Researcher: The target is a bacterial FeoA domain protein: MVPLTLIKPNRRCKVRASRGRHRHRNEALGFVPGEVLTIIQSDQGNLIVSLKDSRYALNKDQANSILVEDFDEHA

The starting nanobody, numbered sequentially along its chain, is: QVQLVESGGGSVQAGGSLRLSCAASGNTSSILSMGWFRQAPGKEREGVAALVRGFGITYYADSVKGRFTVSLDNAKNTVYLQMNSLKPEDTALYYCAAGDNVVNIEDIREEDFDYWGQGTQVTVSA

Predicted structure:
């Protein structure tokens, strides 16, 4: 499992944990273990993601605080 | 730890233009989004326009699309709201807001913004 900042755009990934000072806000918005998201764009560590029916912007500190697993990984 | 100071408010006749400015100071490197809200007398505060730093993303309330433009001067940490074709219903107290966390980019929501200015009055006379 890796920080969300390491996932390539247009790949699905699954949230495994959230850490640091952004944890409470990230979890309140639905970035909780088991949730699936897609990276739409990245720029200098900042991300645009799709989660459920909405798009969100995350700064790089927020993105690094979300630990994910590549959903498209080999079985 | 982020301070926002609005300026540029005033009175203008309908059809006129105003440009609001909001200078950010303090720990500005963490700011992800900046935007503008407004509150007219007797109404709830509503989102007007916002942007996400670094992506060229701007988004607007339907009522101001095509008339208002939000922009950012990164060197000055200053967000602007260019208001054209002003109408009396644009009369409101305009607030600058900034968020340093996750923000929904499809809807301008108060809960996504952590820091707020004191507001600048815009009055549009018929």
């Amino acid at each position: 499992m890796v920080p969300l900042t390491l996932i390539k755009p247009n790949r699905r990934c699954k949230v495994r944990a959230s850490r640091g000072r952004h944890r409470h806000r990230n979890e309140a918005l639905g970035f909780v273990p088991g949730e699936v998201l897609t990276i739409i764009q990245s720029d200098q560590g900042n991300l645009i993601v799709s989660l459920k029916d909405s798009r969100y912007a995350l700064n790089k500190d927020q993105a690094n605080s979300i630990l994910v697993e590549d959903f498209d990984e080999h079985a | 730890q982020v301070q926002l100071v609005e300026s540029g408010g005033g009175s203008v006749q309908a059809g006129g233009s105003l440009r609001l400015s909001c200078a950010a100071s303090g720990n500005t490197s963490s700011i992800l989004s900046m935007g503008w809200f407004r509150q007219a007398p007797g109404k709830e505060r509503e989102g007007v326009a916002a942007l996400v730093r670094g992506f060229g993303i701007t988004y607007y309330a339907d009522s101001v699309k095509g008339r208002f433009t939000v922009s950012l001067d990164n060197a000055k940490n200053t967000v602007y709201l260019q208001m054209n074709s002003l109408k009396p219903e644009d009369t409101a107290l305009y607030y600058c807001a900034a968020g340093d966390n996750v923000v929904n980019i499809e809807d301008i929501r108060e809960e996504d913004f952590d820091y707020w200015g004191q507001g600048t009055q815009v009055t549009v006379s018929a």

All structures and binding changes here come from computational prediction, not laboratory measurement.

What does V52A/I105V do to the nanobody?

Modeller: It is predicted to diminish binding. Originally, V52 in CDR2 rests on the target's A57, while I105 in CDR3 packs against target I48 and R55 and forms a backbone hydrogen bond with R55. Both replacements are smaller and may leave gaps, but the mutant cannot be placed reliably on the target. The starting sequence remains the working design.

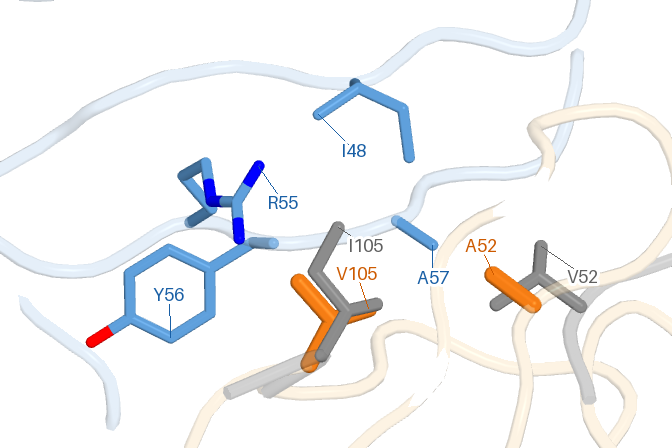
I105V and V52A by target I48, R55, Y56 and A57, with old side chains gray, new ones orange and target residues blue. In every panel, a dashed line is a polar contact in that particular model; a bond that most other predictions lack is treated as absent in the text.

Researcher: What about N104G/E106D, both in CDR3?

Modeller: Predicted binding is about the same, so the working design stands. Glycine gives up most of N104's contact with target Y56, and binder D114 loses its salt bridge to target R25. D106 keeps the salt bridge to target R55 and adds a hydrogen bond to its backbone, suggesting that either acid can serve here.

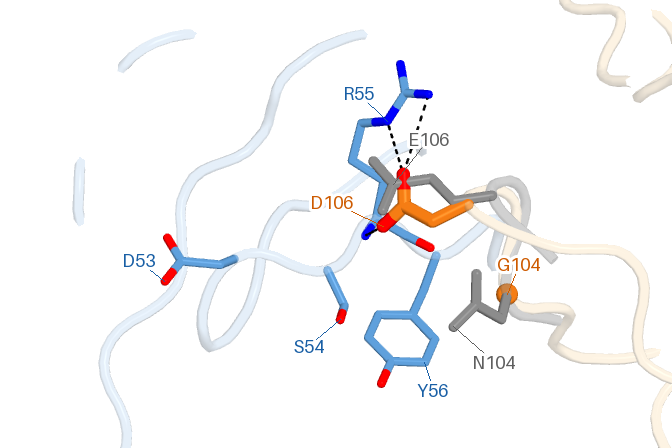
E106D and N104G with target D53, S54, R55 and Y56.

Researcher: How does N101F/N104E fare?

Modeller: This mutant is a better predicted binder and becomes the working design. F101 loses the asparagine's hydrogen bond to target Q62, but still packs on Q62 and R25, reaches H22 and makes a backbone hydrogen bond with N59. E104 stays against target Y56 and adds a hydrogen bond to S54. The broad ring and the longer polar side chain could each contribute.

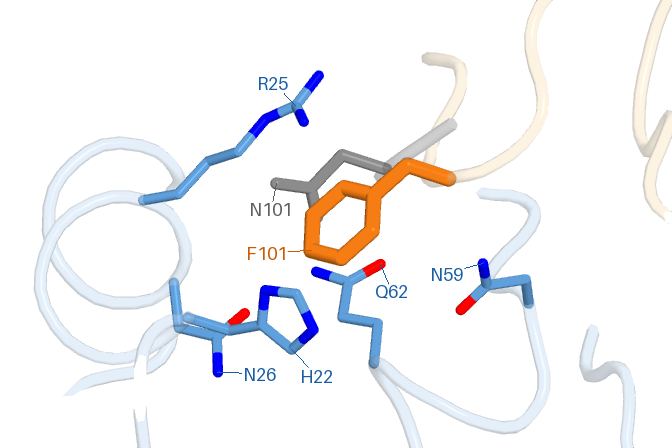
N101F among target H22, R25, N26, N59 and Q62.

Researcher: And two threonines, L32T/V52T?

Modeller: They are predicted to diminish binding sharply. L32 in CDR1 lies against target N46, A57, L58 and N59, and binder V52 also touches A57. Threonine brings hydroxyl groups to a patch that probably prefers hydrocarbon, though no dependable pose emerges to support that reading.

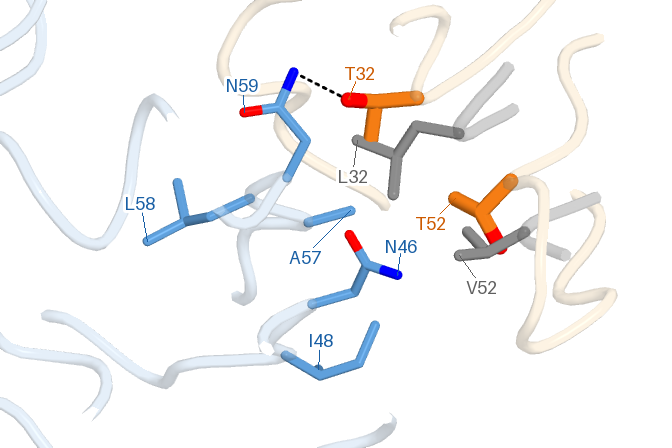
L32T and V52T near target N46, I48, A57, L58 and N59.

Researcher: What happens with L32S/D100N?

Modeller: The result is a poorer predicted binder. Serine only grazes target N59, giving up the leucine's broad contact, and binder F101 loses its backbone bond to N59. N100 in CDR3 keeps its own backbone bond to N59 and adds one to target Q62, which does not appear to compensate.

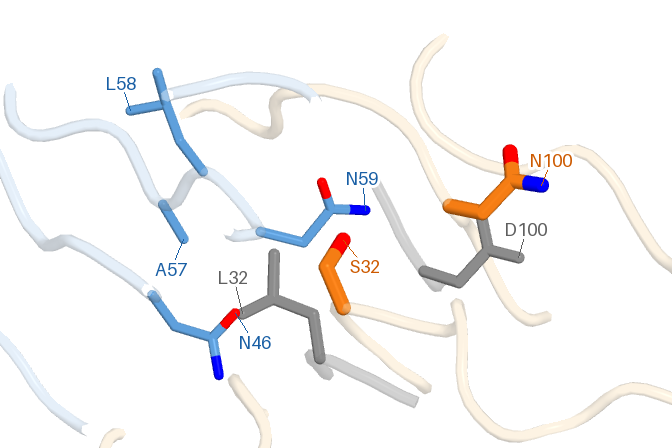
L32S and D100N beside target N46, A57, L58 and N59.

Researcher: How about F101L/E106T?

Modeller: Predicted binding is diminished. L101 retains target H22, R25 and the backbone bond to N59, but no longer reaches Q62. Short and neutral, T106 cannot form the salt bridge with target R55 and hardly meets it. Either loss could matter.

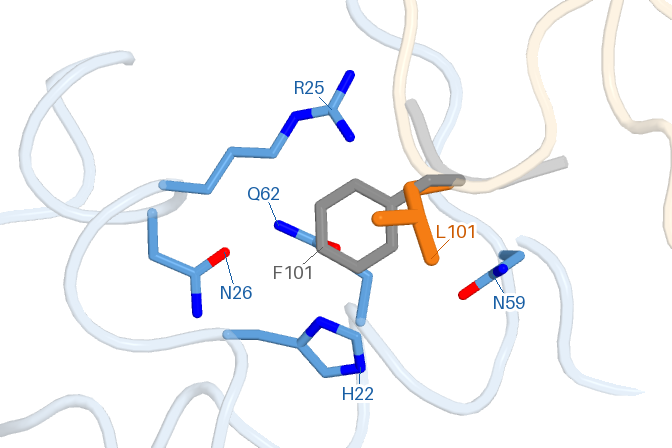
F101L with target H22, R25, N26, N59 and Q62.

Researcher: What comes of L32K/D114F?

Modeller: That pair makes a poorer predicted binder. Charged K32 just brushes target N46 and N59 and leaves A57 and L58, while binder F101 loses target H22 and its backbone bond to N59. Position 114 in CDR3 scarcely contacts target R25 before or after, so the lysine is the likelier culprit.

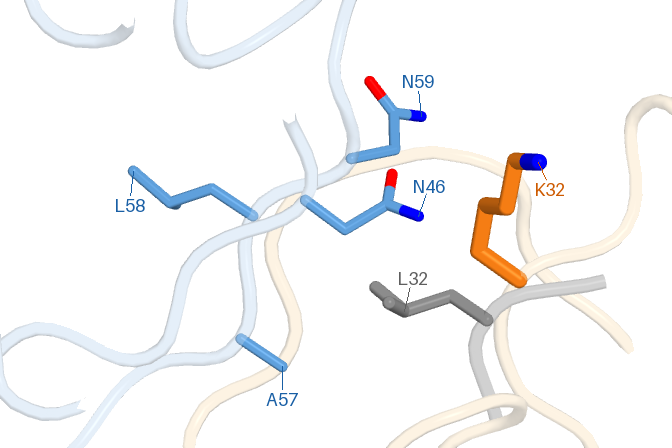
L32K near target N46, A57, L58 and N59.

Researcher: And F55I/D100S?

Modeller: It is predicted to diminish binding. The ring of F55 in CDR2 spreads across target Q41, S42, D43, N46, L47 and I48, whereas branched isoleucine reaches only D43 and I48. S100 preserves the backbone bond to target N59, which points to lost coverage at position 55.

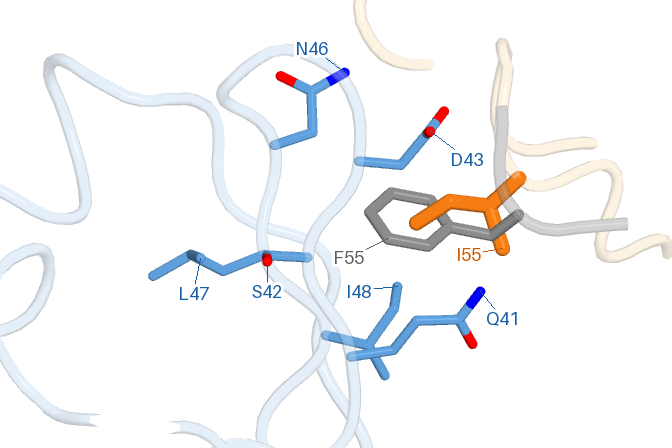
F55I against target Q41, S42, D43, N46, L47 and I48.

Researcher: What is the outcome for S33V/D100E?

Modeller: These mutations are predicted to boost binding, and both join the working design. Position 33 in CDR1 has no stable target contact in either form, and E100 makes the same backbone bond to target N59 as D100. Nearby, binder V102 trades target Y56 for R25, F101 leaves R25, and V103 gains packing on target A57. The loop may settle differently, but the contacts offer no clear explanation.

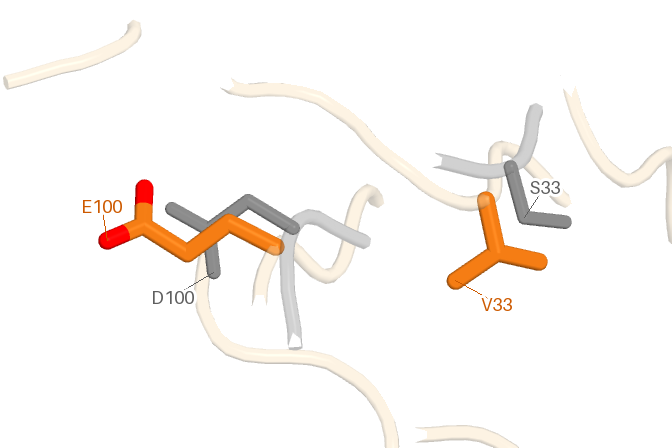
D100E and S33V, with no target residue close enough to be drawn.

Researcher: What does G54N/I108L do?

Modeller: It gives a better predicted binder and is carried forward. Position 54 in CDR2 only skims target D43, before and after, and position 108 in CDR3 makes no lasting contact. The gains lie elsewhere: binder L32 packs on target N59, E104 packs on target S54, and E106 hydrogen-bonds to the backbone of target R55, though V103 loses its packing on A57. Any benefit is probably indirect.

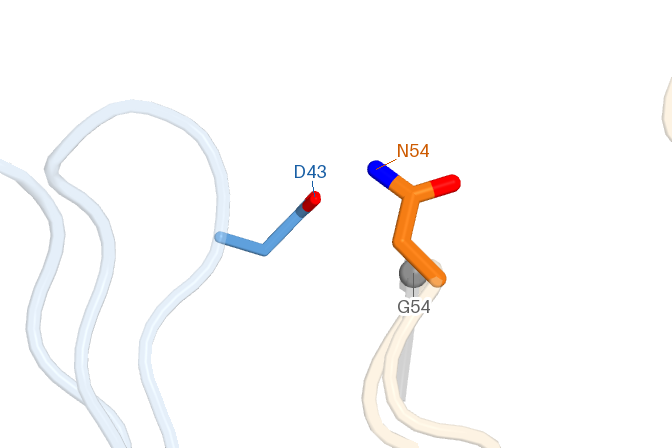
G54N next to target D43.

Researcher: How does E104F/I105T compare?

Modeller: It is a poorer predicted binder, and the pose shifts. F104 loses the hydrogen bond to target S54, instead lying against R55, Y56 and A57 and bonding to R55's backbone. T105 surrenders the isoleucine's hold on target I48, R55 and Y56, while binder V52 and I57 also lose their packing. New contacts with target R25 and N59 apparently cannot replace this grip along the strand.

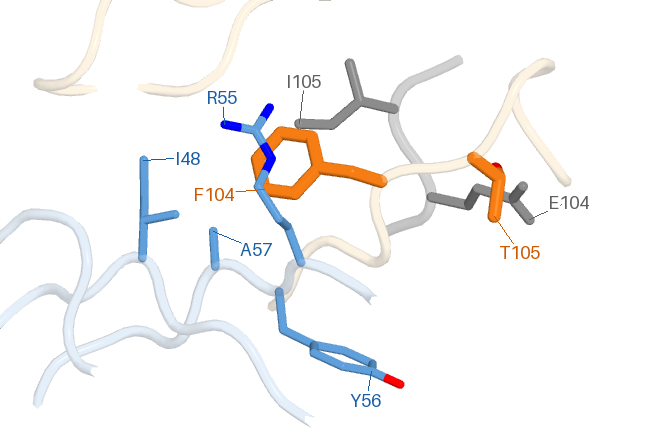
E104F and I105T by target I48, R55, Y56 and A57, with the old binder laid onto the new pose.

Researcher: What about F101N/E104G?

Modeller: Predicted binding is greatly diminished. N101 keeps the backbone bond to target N59 and adds another hydrogen bond there, but loses the ring's packing on H22 and Q62. G104 has no side chain to bond with target S54 or rest on Y56. Glycine seemed tolerable earlier in place of asparagine, but here it removes more contacts, and the ring goes too.

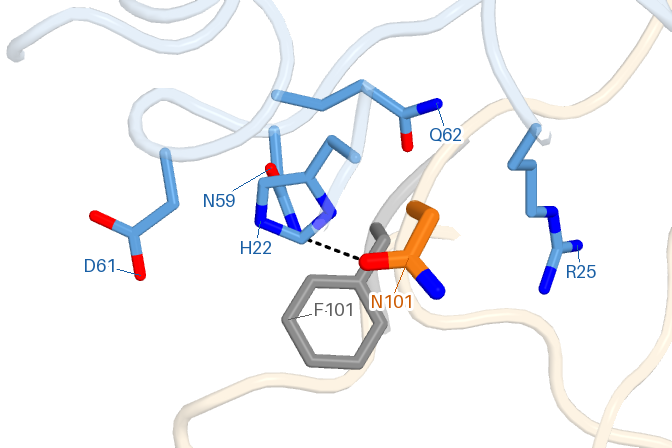
F101N with target H22, R25, N59, D61 and Q62.

Researcher: And L32Q/E104L?

Modeller: This one is a much poorer predicted binder. Q32 still meets target A57, L58 and N59, even hydrogen-bonding to L58's backbone, but drops N46. L104 touches target Y56 yet cannot hydrogen-bond to S54, and binder F101 loses its backbone bond to N59. Polar and nonpolar side chains may each be misplaced here, although their effects cannot be separated.

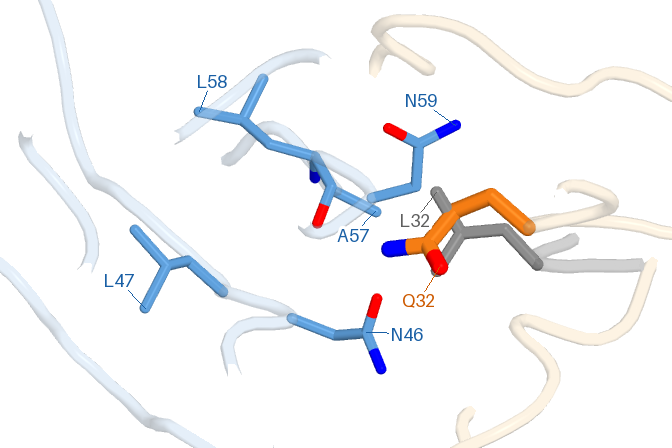
L32Q among target N46, L47, A57, L58 and N59.

Researcher: What happens with F101D/E104G?

Modeller: It is predicted to diminish binding severely. D101 forms a salt bridge with target R25 and a hydrogen bond to N59, at the cost of the packing on H22 and Q62 and the backbone pairing with N59. G104 again lets go of target S54. An exposed charge pair, competing with water, may be worth less than what these two positions lose.

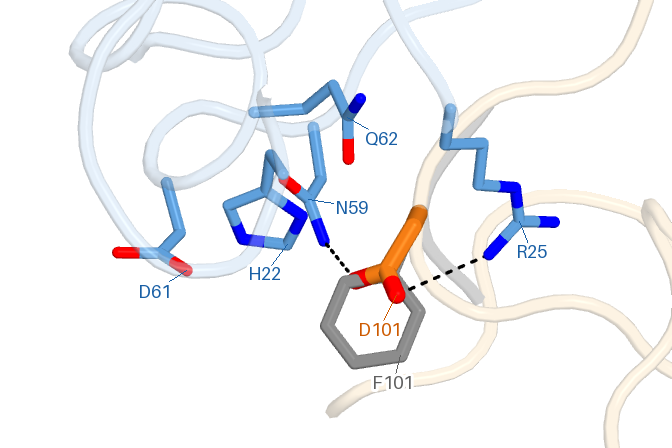
F101D beside target H22, R25, N59, D61 and Q62.

Researcher: How does V33I/F101P do?

Modeller: The mutant is a far poorer predicted binder. Proline has no backbone NH to donate and restricts the loop's shape. P101 touches only target R25, losing H22, Q62 and the backbone bond to N59. Position 33 merely goes from faint contact with target A57 to nothing steady, so the proline is the more plausible cause.

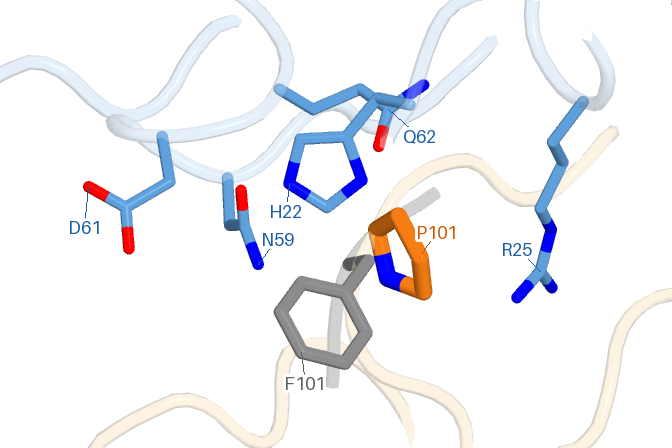
F101P with target H22, R25, N59, D61 and Q62.

Researcher: And G99A/D114N, at the two ends of CDR3?

Modeller: Together they are predicted to boost binding, and the working design takes both. Position 99 has no consistent target contact either way. N114 gives up the salt bridge that D114 has with target R25 at this stage, but binder E111 takes over and also packs against that arginine. Alanine may stiffen the loop's base, or E111 may be the better placed partner.

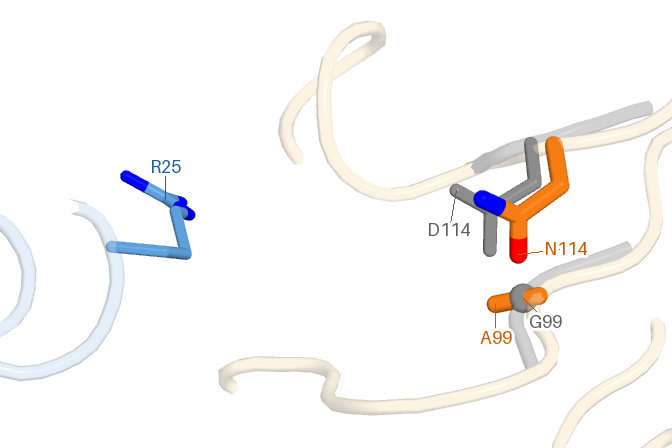
D114N and G99A with target R25.

Researcher: What does F55M/E106L do?

Modeller: It yields a poorer predicted binder. M55 covers the same target residues as the ring and adds a backbone hydrogen bond to Q41. L106 still leans on target R55 but loses both the salt bridge and the hydrogen bond, and binder I105 slips off target Y56. As with threonine at 106, the missing negative charge is a reasonable suspect.

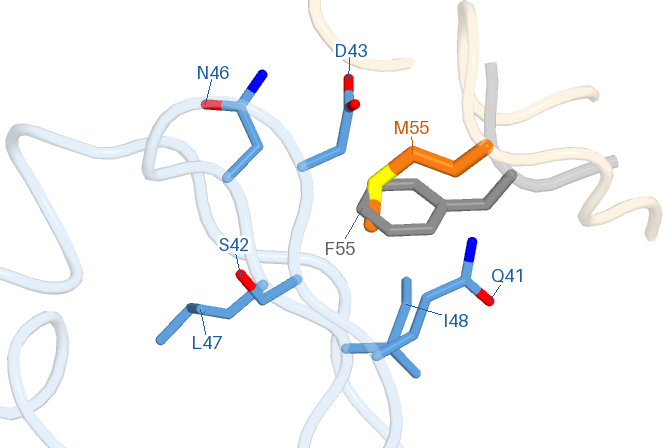
F55M across target Q41, S42, D43, N46, L47 and I48.

Researcher: How about F55Q/R109K?

Modeller: Predicted binding is essentially unchanged, and neither mutation is kept. Q55 packs only on target I48, but hydrogen-bonds to Q41 and the backbone of N46, which may offset the lost ring in a way isoleucine cannot. In CDR3, R109 sits close to the similarly charged target R25, whereas K109 has little contact with it, so eased repulsion could also be compensating.

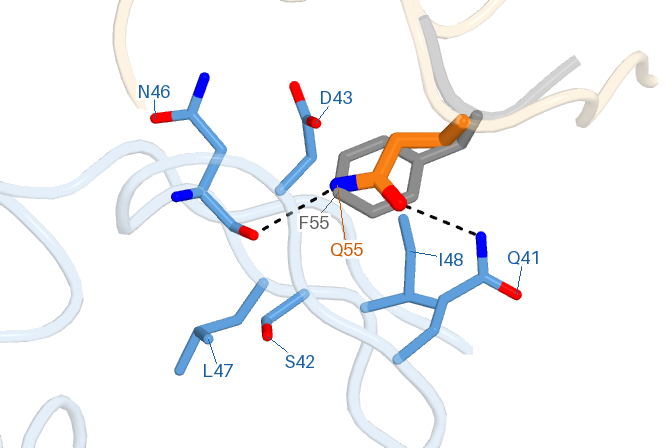
F55Q by target Q41, S42, D43, N46, L47 and I48.

Researcher: Which design is best overall?

Modeller: The one carrying S33V/G54N/G99A/D100E/N101F/N104E/I108L/D114N. It is a far better predicted binder than the start, with a confidently modelled interface: QVQLVESGGGSVQAGGSLRLSCAASGNTSSILVMGWFRQAPGKEREGVAALVRNFGITYYADSVKGRFTVSLDNAKNTVYLQMNSLKPEDTALYYCAAAEFVVEIEDLREEDFNYWGQGTQVTVSA

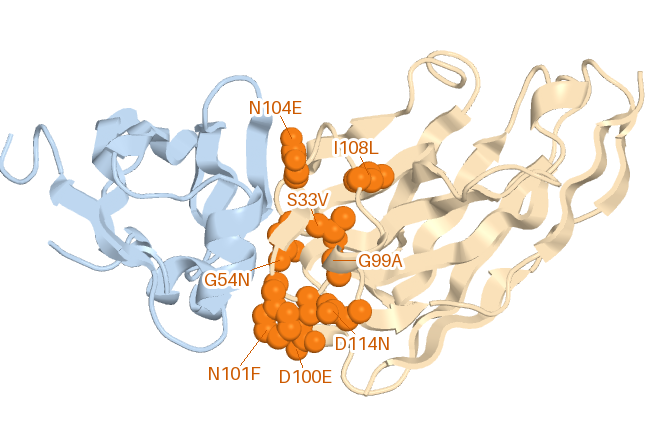
The final complex, with the target pale blue, the binder pale orange and side chains that differ from the start as orange spheres.

Researcher: What does this target want from a binder?

Modeller: The predictions favor a CDR3 running along the target's strand and adjoining loop, with binder F101, V103 and I105 pairing backbones with target N59, A57 and R55. They favor an aromatic ring at 101 against target H22, and hydrophobic side chains at 102 and 105 against target L29 and L58, and I48 and Y56, respectively. Glutamate at 104 bonds to target S54, an acid at 106 meets target R55, and binder E111 and D112 pair with target R25.

Outside CDR3, the predictions favor leucine at 32 and valine at 52 over target A57, with binder I57 against target I48. Position 55 seems to need either broad coverage of the target's Q41 to I48 stretch or hydrogen bonds to it.

They disfavor polar replacements at 32, smaller or more polar ones at 52 and 105, losing the ring at 101, replacing E104, and neutralizing 106. Because every mutant changes two positions, these preferences for single residues remain inferences.